# Tuning a nanobody against a CobW C-terminal domain protein

The starting design is a nanobody, a single antibody domain of 116 residues, that has no reliably predicted position on its target. That target is a CobW C-terminal domain-containing protein from Deinococcus, and the sequence used may cover just one domain.

Target sequence: MISVSRTSALSTPNRRKSFTLEADQCLSLWGWQALTERIVTRPGHVLRVKGHLSLDAHPERLLVQAVRDVMTIEPTGQPRDNTCQLVVIGRDLNPSEEREFFARALTFQPSNPLARTGVAAER

Starting nanobody: QVQLQESGGGLVQAGGSLRLSCVASGRISRLNMMVWFRQAPGKERKFVAAIDFGVKLYAESVKGRFTISRDNAKNTVHLQMNSLKPEDTAVYYCHSADVSDYEEYWGKGTQVTVSS

Predicted structure:
Amino acid sequence: MISVSRTSALSTPNRRKSFTLEADQCLSLWGWQALTERIVTRPGHVLRVKGHLSLDAHPERLLVQAVRDVMTIEPTGQPRDNTCQLVVIGRDLNPSEEREFFARALTFQPSNPLARTGVAAER
Amino acid sequence: QVQLQESGGGLVQAGGSLRLSCVASGRISRLNMMVWFRQAPGKERKFVAAIDFGVKLYAESVKGRFTISRDNAKNTVHLQMNSLKPEDTAVYYCHSADVSDYEEYWGKGTQVTVSS
Repeated sequence: MISVSRTSALSTPNRRKSFTLEADQCLSLWGWQALTERIVTRPGHVLRVKGHLSLDAHPERLLVQAVRDVMTIEPTGQPRDNTCQLVVIGRDLNPSEEREFFARALTFQPSNPLARTGVAAER
Repeated sequence: QVQLQESGGGLVQAGGSLRLSCVASGRISRLNMMVWFRQAPGKERKFVAAIDFGVKLYAESVKGRFTISRDNAKNTVHLQMNSLKPEDTAVYYCHSADVSDYEEYWGKGTQVTVSS
């Protein structure tokens, strides 16, 4: 059964919602940049983020915290587990749209993977 | 059409310090994340440090010794490298990307050599 999205969620007042972004894979530095840009440029909507992520460029599991436009990321001292789990609290956010964005960020590649591994930067 | 230019590399004795700079020019308004990578001879490029919206991340091998910072007024990112070790010897590259245009940019690199 295909459930047609109801417009009532789009007209929901400025109520806080909590939802989780999850993945069983690492996030690239490129994907991390896309995600952070989305978080910090919407401080009236993304109110708090907390959780863990794995970056393919960093060997440790990373703790992420954001409150409004202030974000921190810190290594935990534990090896990365190639997972991401971020709890998001916000207003006027559509969790399905945020999960779709996160799924795309997990696949972001600025260039061919071989180009990332030491190819000269000039184009 | 963004250009990144590193400077500040050189030869230094172990325990010494160097300060690298990366100046960005061109269409840079969408470059939020700046990253330092390094590459030793015959090895793959490895992440060193990143700064994104004031958030700083460091490779474990440099944590506590290196500090990344950004001067937005001069479109410059710095890497202060203290307590240098011979294993820090590498070409250091500045990197950024415009995620919206799927474009990435690399500098030409600056050599850092740490002697015992």

All structures and effects on binding here are computed, reflecting how a predicted interface is judged rather than anything measured.

Each variant is made from the reference, meaning the best design so far, and compared with it. Replacements are always in the nanobody, whose three binding loops are CDR1, CDR2 and CDR3. Numbering runs sequentially along each chain and follows no antibody scheme.

## 1. K56M+A97Q

With K56M in CDR2 and A97Q in CDR3, predicted affinity is lower. Methionine removes a positive charge, while glutamine puts a longer, polar side chain where there was only a methyl group. Neither design settles into a dependable pose, so no contact explains the drop, and the starting design remains the reference.

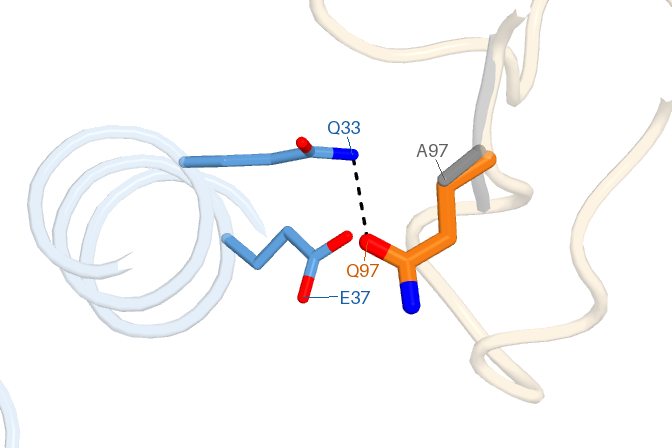
A97Q beside target Q33 and E37, with the old binder laid onto the new pose, the old side chain in gray, the new one in orange and target residues in blue. Each close-up shows one of several predicted models, with close polar atoms joined by dashes; the discussion ignores those that don't recur across predictions.

## 2. L57V+E104M

Combining L57V in CDR2 with E104M in CDR3 is expected to hurt binding. The first shortens a hydrophobic side chain, and the second trades an acid for a flexible, nonpolar group. The nanobody's placement stays uncertain and either change could be responsible. Both are dropped.

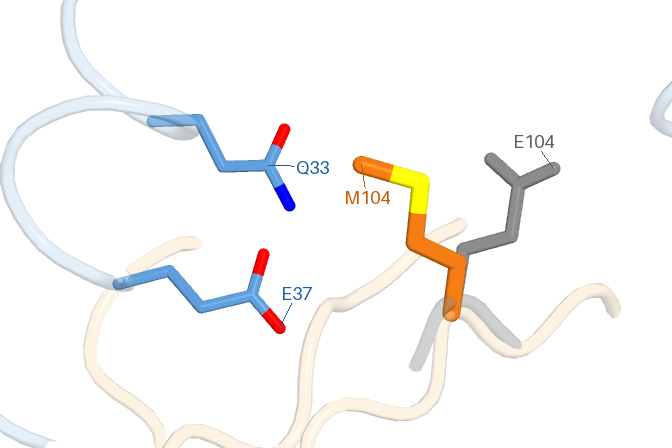
E104M near target Q33 and E37, with the old binder superimposed on the new pose.

## 3. F53V+E103D

The pair F53V+E103D underperforms in silico and is set aside. CDR2 loses an aromatic ring to a small branched side chain, while CDR3 keeps its negative charge on an arm one carbon shorter. There are no trustworthy contacts to show which matters.

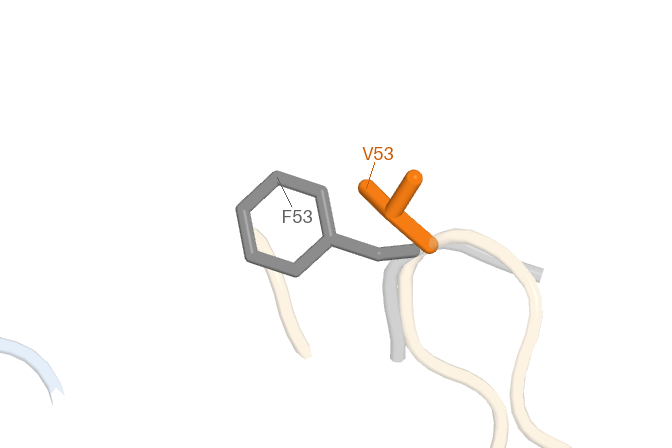
F53V, with the old binder laid onto the new pose and no target residue near enough to draw.

## 4. V99S

V99S leaves predicted affinity about the same. Serine makes this CDR3 position smaller and polar, so the valine's hydrophobic surface seems to contribute little while the nanobody lacks a defined position. The reference keeps valine.

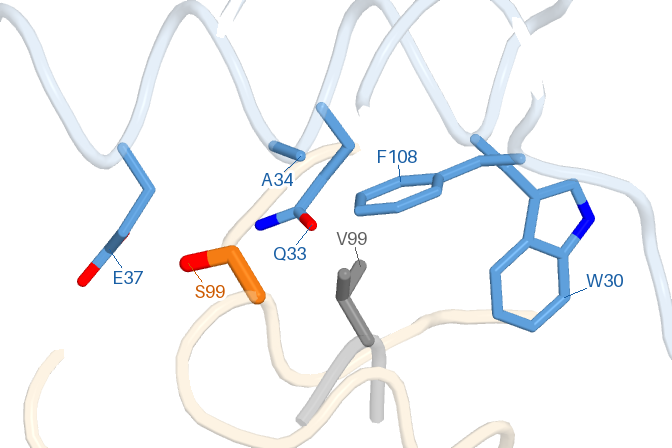
V99S with target W30, Q33, E37 and F108.

## 5. L57P

The L57P variant is predicted to bind more weakly and is not kept. Proline restricts the CDR2 backbone, removes an amide hydrogen and has less hydrophobic reach than leucine. Both variants lacking L57 have fared worse, which may mean its full side chain is useful, though no reliable pose confirms this.

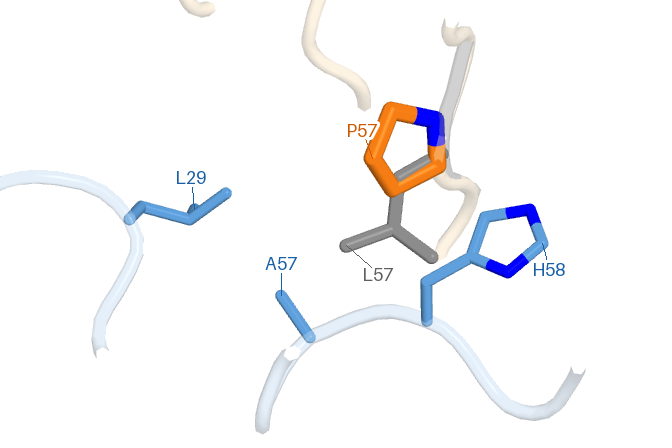
L57P near target L29, A57 and H58, with the old binder overlaid on the new pose.

## 6. Y102L

Y102L makes no appreciable difference to predicted binding. Leucine preserves hydrophobic bulk in CDR3 but gives up the ring and hydroxyl, suggesting that neither is essential in this still unplaced design. The reference is unchanged.

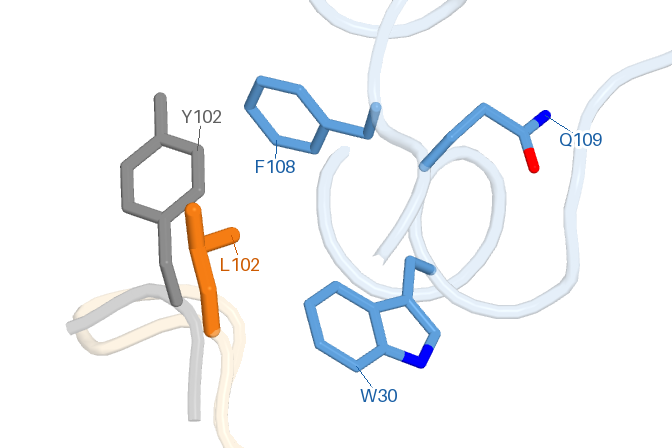
Y102L alongside target W30, F108 and Q109.

## 7. N32D+A97N

Together, N32D in CDR1 and A97N in CDR3 are predicted to diminish binding. One adds a negative charge with little change in shape, and the other adds a polar amide. This is the second setback involving a larger, polar residue at 97, but each has a companion replacement and an uncertain pose, so the cause is open. Neither is retained.

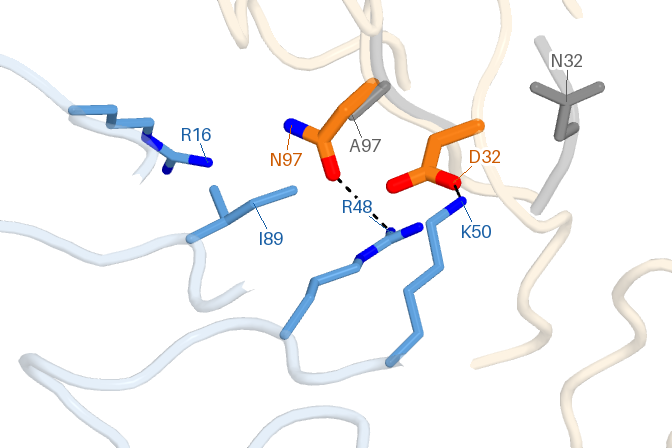
A97N and N32D with target R16, R48, K50 and I89, the old binder laid onto the new pose.

## 8. E104I

Predicted affinity is lower with E104I, so glutamate stays. Isoleucine takes away a charge and hydrogen-bond acceptors in CDR3, much as methionine did in variant 2. Here the replacement stands alone, which ties the loss to this position even though no interaction partner can be identified.

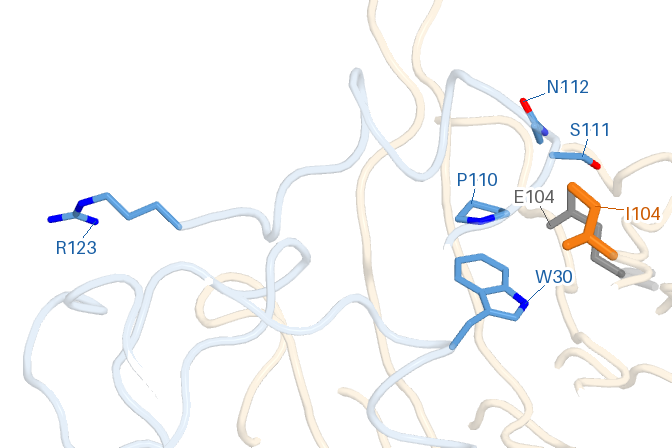
E104I near target W30, P110, S111 and R123.

## 9. F53S+Y102G

F53S+Y102G is expected to hurt, and the reference stands. It strips one aromatic ring from CDR2 and another from CDR3, where glycine also loosens the backbone. Leucine was tolerated at 102, but that says little about having no side chain at all, and the unresolved pose cannot separate the two effects.

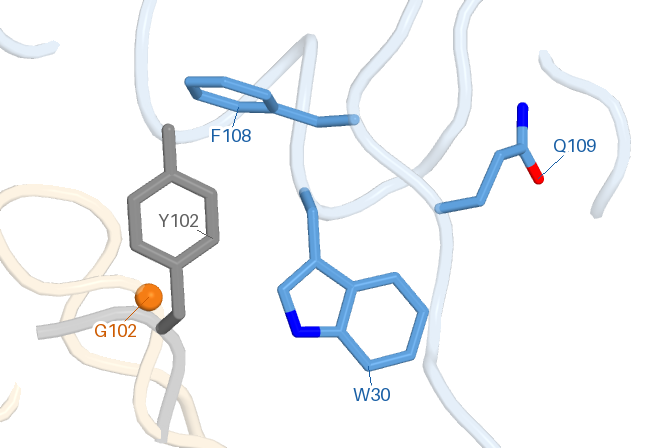
Y102G with target W30, F108 and Q109.

## 10. E104P

E104P underperforms the reference in silico and is discarded. Proline removes the acid and constrains CDR3, again without a dependable pose. Methionine, isoleucine and proline differ in shape but are all nonpolar, so a reasonable inference is that this position prefers glutamate's charge or hydrogen bonding.

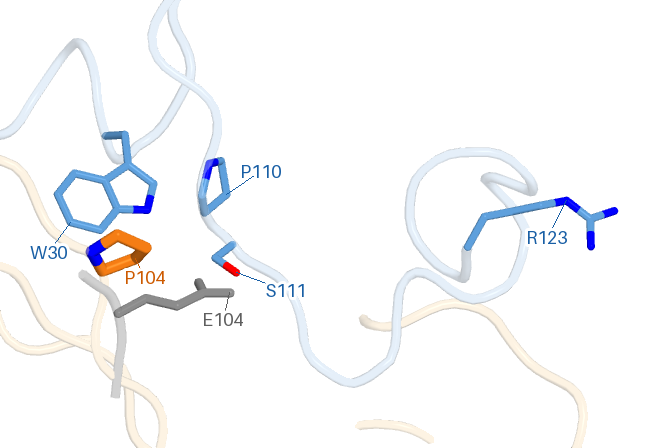
E104P beside target W30, P110, S111 and R123.

## 11. D52G

With D52G, predicted binding is essentially level with the reference. Removing this CDR2 acid and freeing its backbone neither anchors the nanobody nor carries an evident cost. The aspartate is left in place.

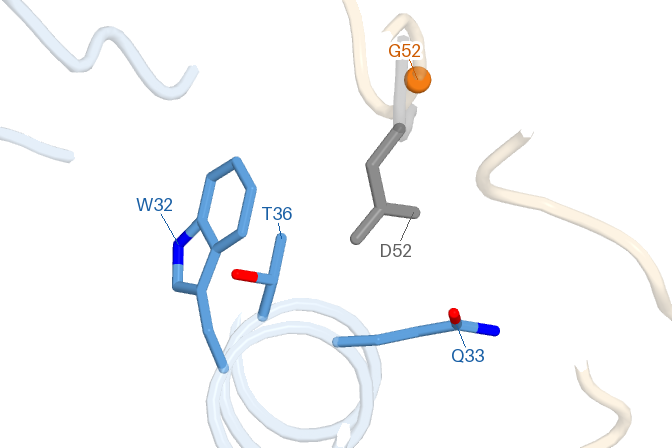
D52G near target W32, Q33 and T36.

## 12. V55I+V99T

The V55I+V99T variant is predicted to bind more weakly. Both changes are modest: one extra carbon in CDR2, and a hydroxyl in place of a methyl in CDR3. Serine's neutrality at 99 does not prove threonine harmless, and no firm contacts help assign the loss. Both valines remain.

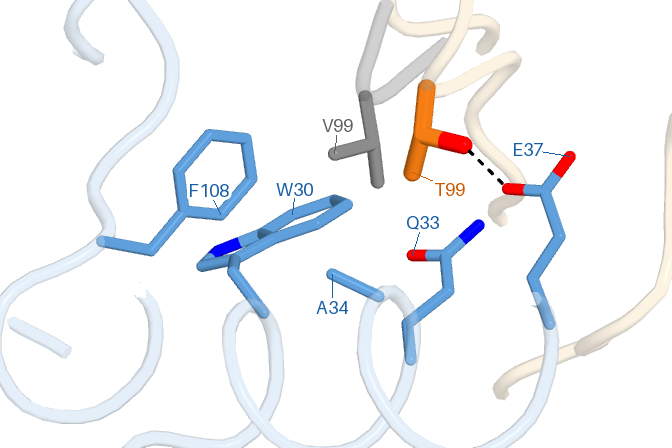
V99T with target W30, Q33, E37 and F108.

## 13. F53D+Y58I

Predicted affinity is lower for F53D+Y58I, which is not carried forward. Two CDR2 aromatics give way to an acid and a branched hydrophobic residue, and the pose remains undetermined. All three variants that remove the ring at 53 have done worse, but each also changes a second position.

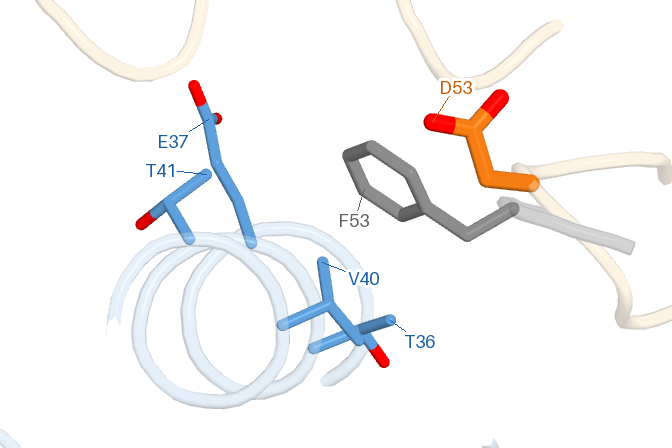
F53D near target T36, E37, V40 and T41.

## 14. V55W

V55W is predicted to boost binding and becomes the new reference. With valine at this CDR2 position, the nanobody had no reliable placement. With tryptophan it has one, and the new side chain rests against target W32, on a helix, and M71 and I73, on a strand.

Those three residues form a hydrophobic patch suited to a broad, flat indole ring. The likely explanation is that tryptophan spans helix and strand and so anchors the loop, which valine, and probably the isoleucine of variant 12, is too small to do.

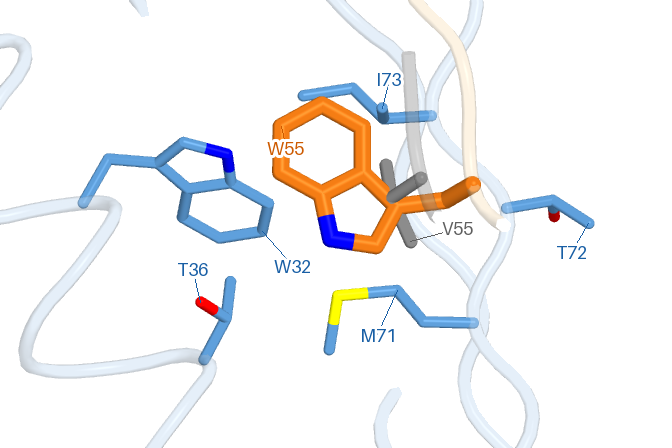
V55W among target W32, T36, M71 and I73.

## 15. G54L+S100R

Adding G54L in CDR2 and S100R in CDR3 gives higher predicted affinity, and both enter the reference. Neither old residue had a persistent contact with the target. L54 now lies against target V40 and M71, extending the hydrophobic contact beside the nanobody's W55. R100 only grazes target E37, so despite their opposite charges, a salt bridge cannot be claimed.

The nanobody also shifts on the target. Its N32 gains a hydrogen bond to target E37, and its D52 and W55 each gain one to target T36. In exchange, nanobody L57 leaves target P75, V99 leaves target F108, and H95 loses its hydrogen bond to target W30. Leucine offers the more obvious explanation, but neither replacement is tested alone.

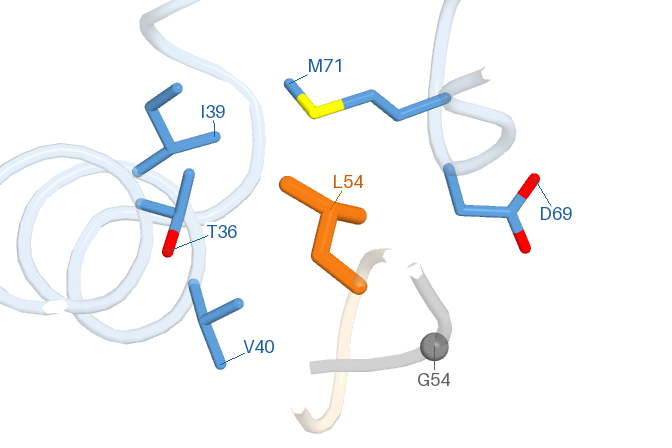
G54L with target T36, V40 and M71, the old binder superimposed on the new pose.

## 16. F53Y+D101R

F53Y+D101R is predicted to bind much more tightly and takes over as the reference. Tyrosine keeps the CDR2 ring and adds a hydroxyl, while arginine reverses a charge in CDR3. Neither position makes a lasting contact with the target, before or after.

The differences appear elsewhere. Nanobody N32 settles against target Q33, and H95 recovers its hydrogen bond to target W30, while D52 loses its bond to target T36. The replacements may act through loop shape or overall charge, but the contacts do not account for so large a gain or show which deserves the credit.

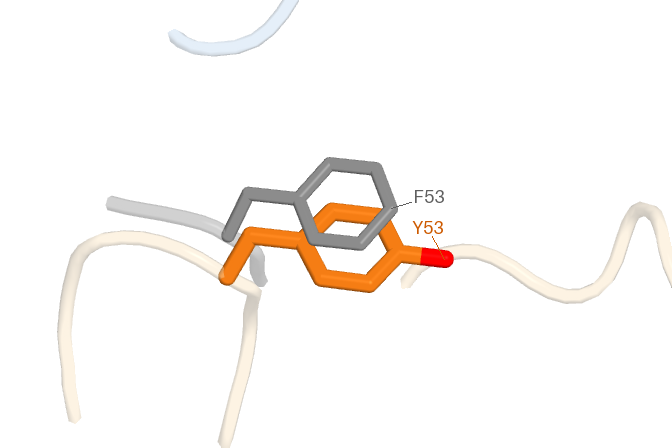
F53Y, with no target residue close enough to be shown.

## 17. Y58T

Y58T is expected to hurt binding, so the reference keeps its tyrosine. The backbone hydrogen bond between this CDR2 position and target H58 survives the replacement. Three other interactions do not: nanobody N32 parts from target Q33, framework F47 parts from target H58, and framework K63 loses its salt bridge to target E74.

The tyrosine ring may therefore support neighboring parts of the nanobody in a way that the smaller threonine cannot. Preserving a residue's own contact does not guarantee preserving the interface around it.

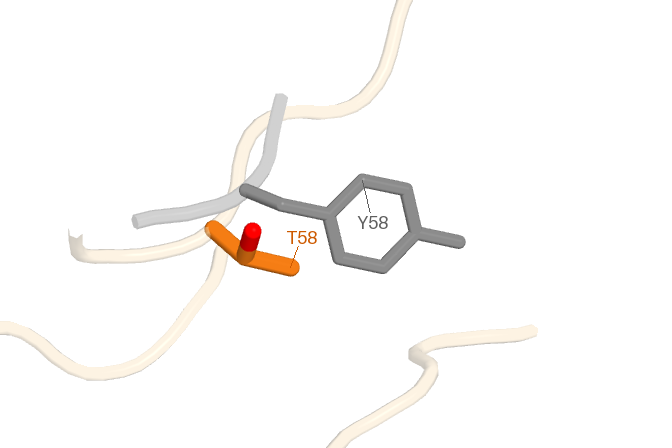
Y58T, with no target residue within drawing range.

## The best design

The best design is variant 16, which differs from the start by F53Y+G54L+V55W+S100R+D101R. Its predicted affinity is far higher, and its interface is modelled with confidence.

Final nanobody: QVQLQESGGGLVQAGGSLRLSCVASGRISRLNMMVWFRQAPGKERKFVAAIDYLWKLYAESVKGRFTISRDNAKNTVHLQMNSLKPEDTAVYYCHSADVRRYEEYWGKGTQVTVSS

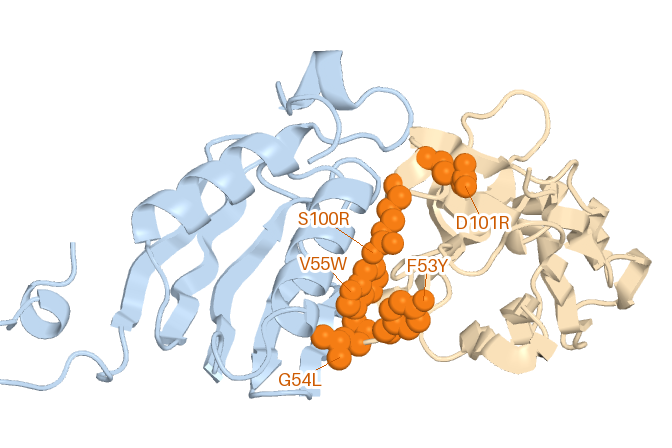
The whole final complex, with the target in pale blue, the binder in pale orange and side chains that differ from the start as orange spheres.

## What this target wants from a binder

The predictions favor hydrophobic CDR2 side chains across the target's helix and strand. The best-supported choice is a large aromatic at binder position 55, where tryptophan covers target W32, M71 and I73 and hydrogen bonds to T36. Flanking it, binder L54 reaches target V40 and M71, and binder L57 meets target H58, L62 and I73.

A second contact area centers on target L29 and W30. Binder M33, V35 and F47 surround L29, while M33, A97 and V99 give W30 small or medium nonpolar partners. Polar side chains complete the modelled interface: binder H95 hydrogen bonds to target W30, N32 to target E37 and E104 to target S111, and K63 pairs with target E74. Binder E60 sits near the target's own E60, a possible repulsion that no variant tests.

The predictions also favor keeping Y58, and keeping Y53 with R101 as a pair, although neither member of that pair steadily touches the target. They argue against proline at 57, threonine at 58 and nonpolar residues at 104. Losing the ring at 53 or putting a larger polar residue at 97 also looks unfavorable, though that evidence comes only from double replacements in designs with uncertain poses.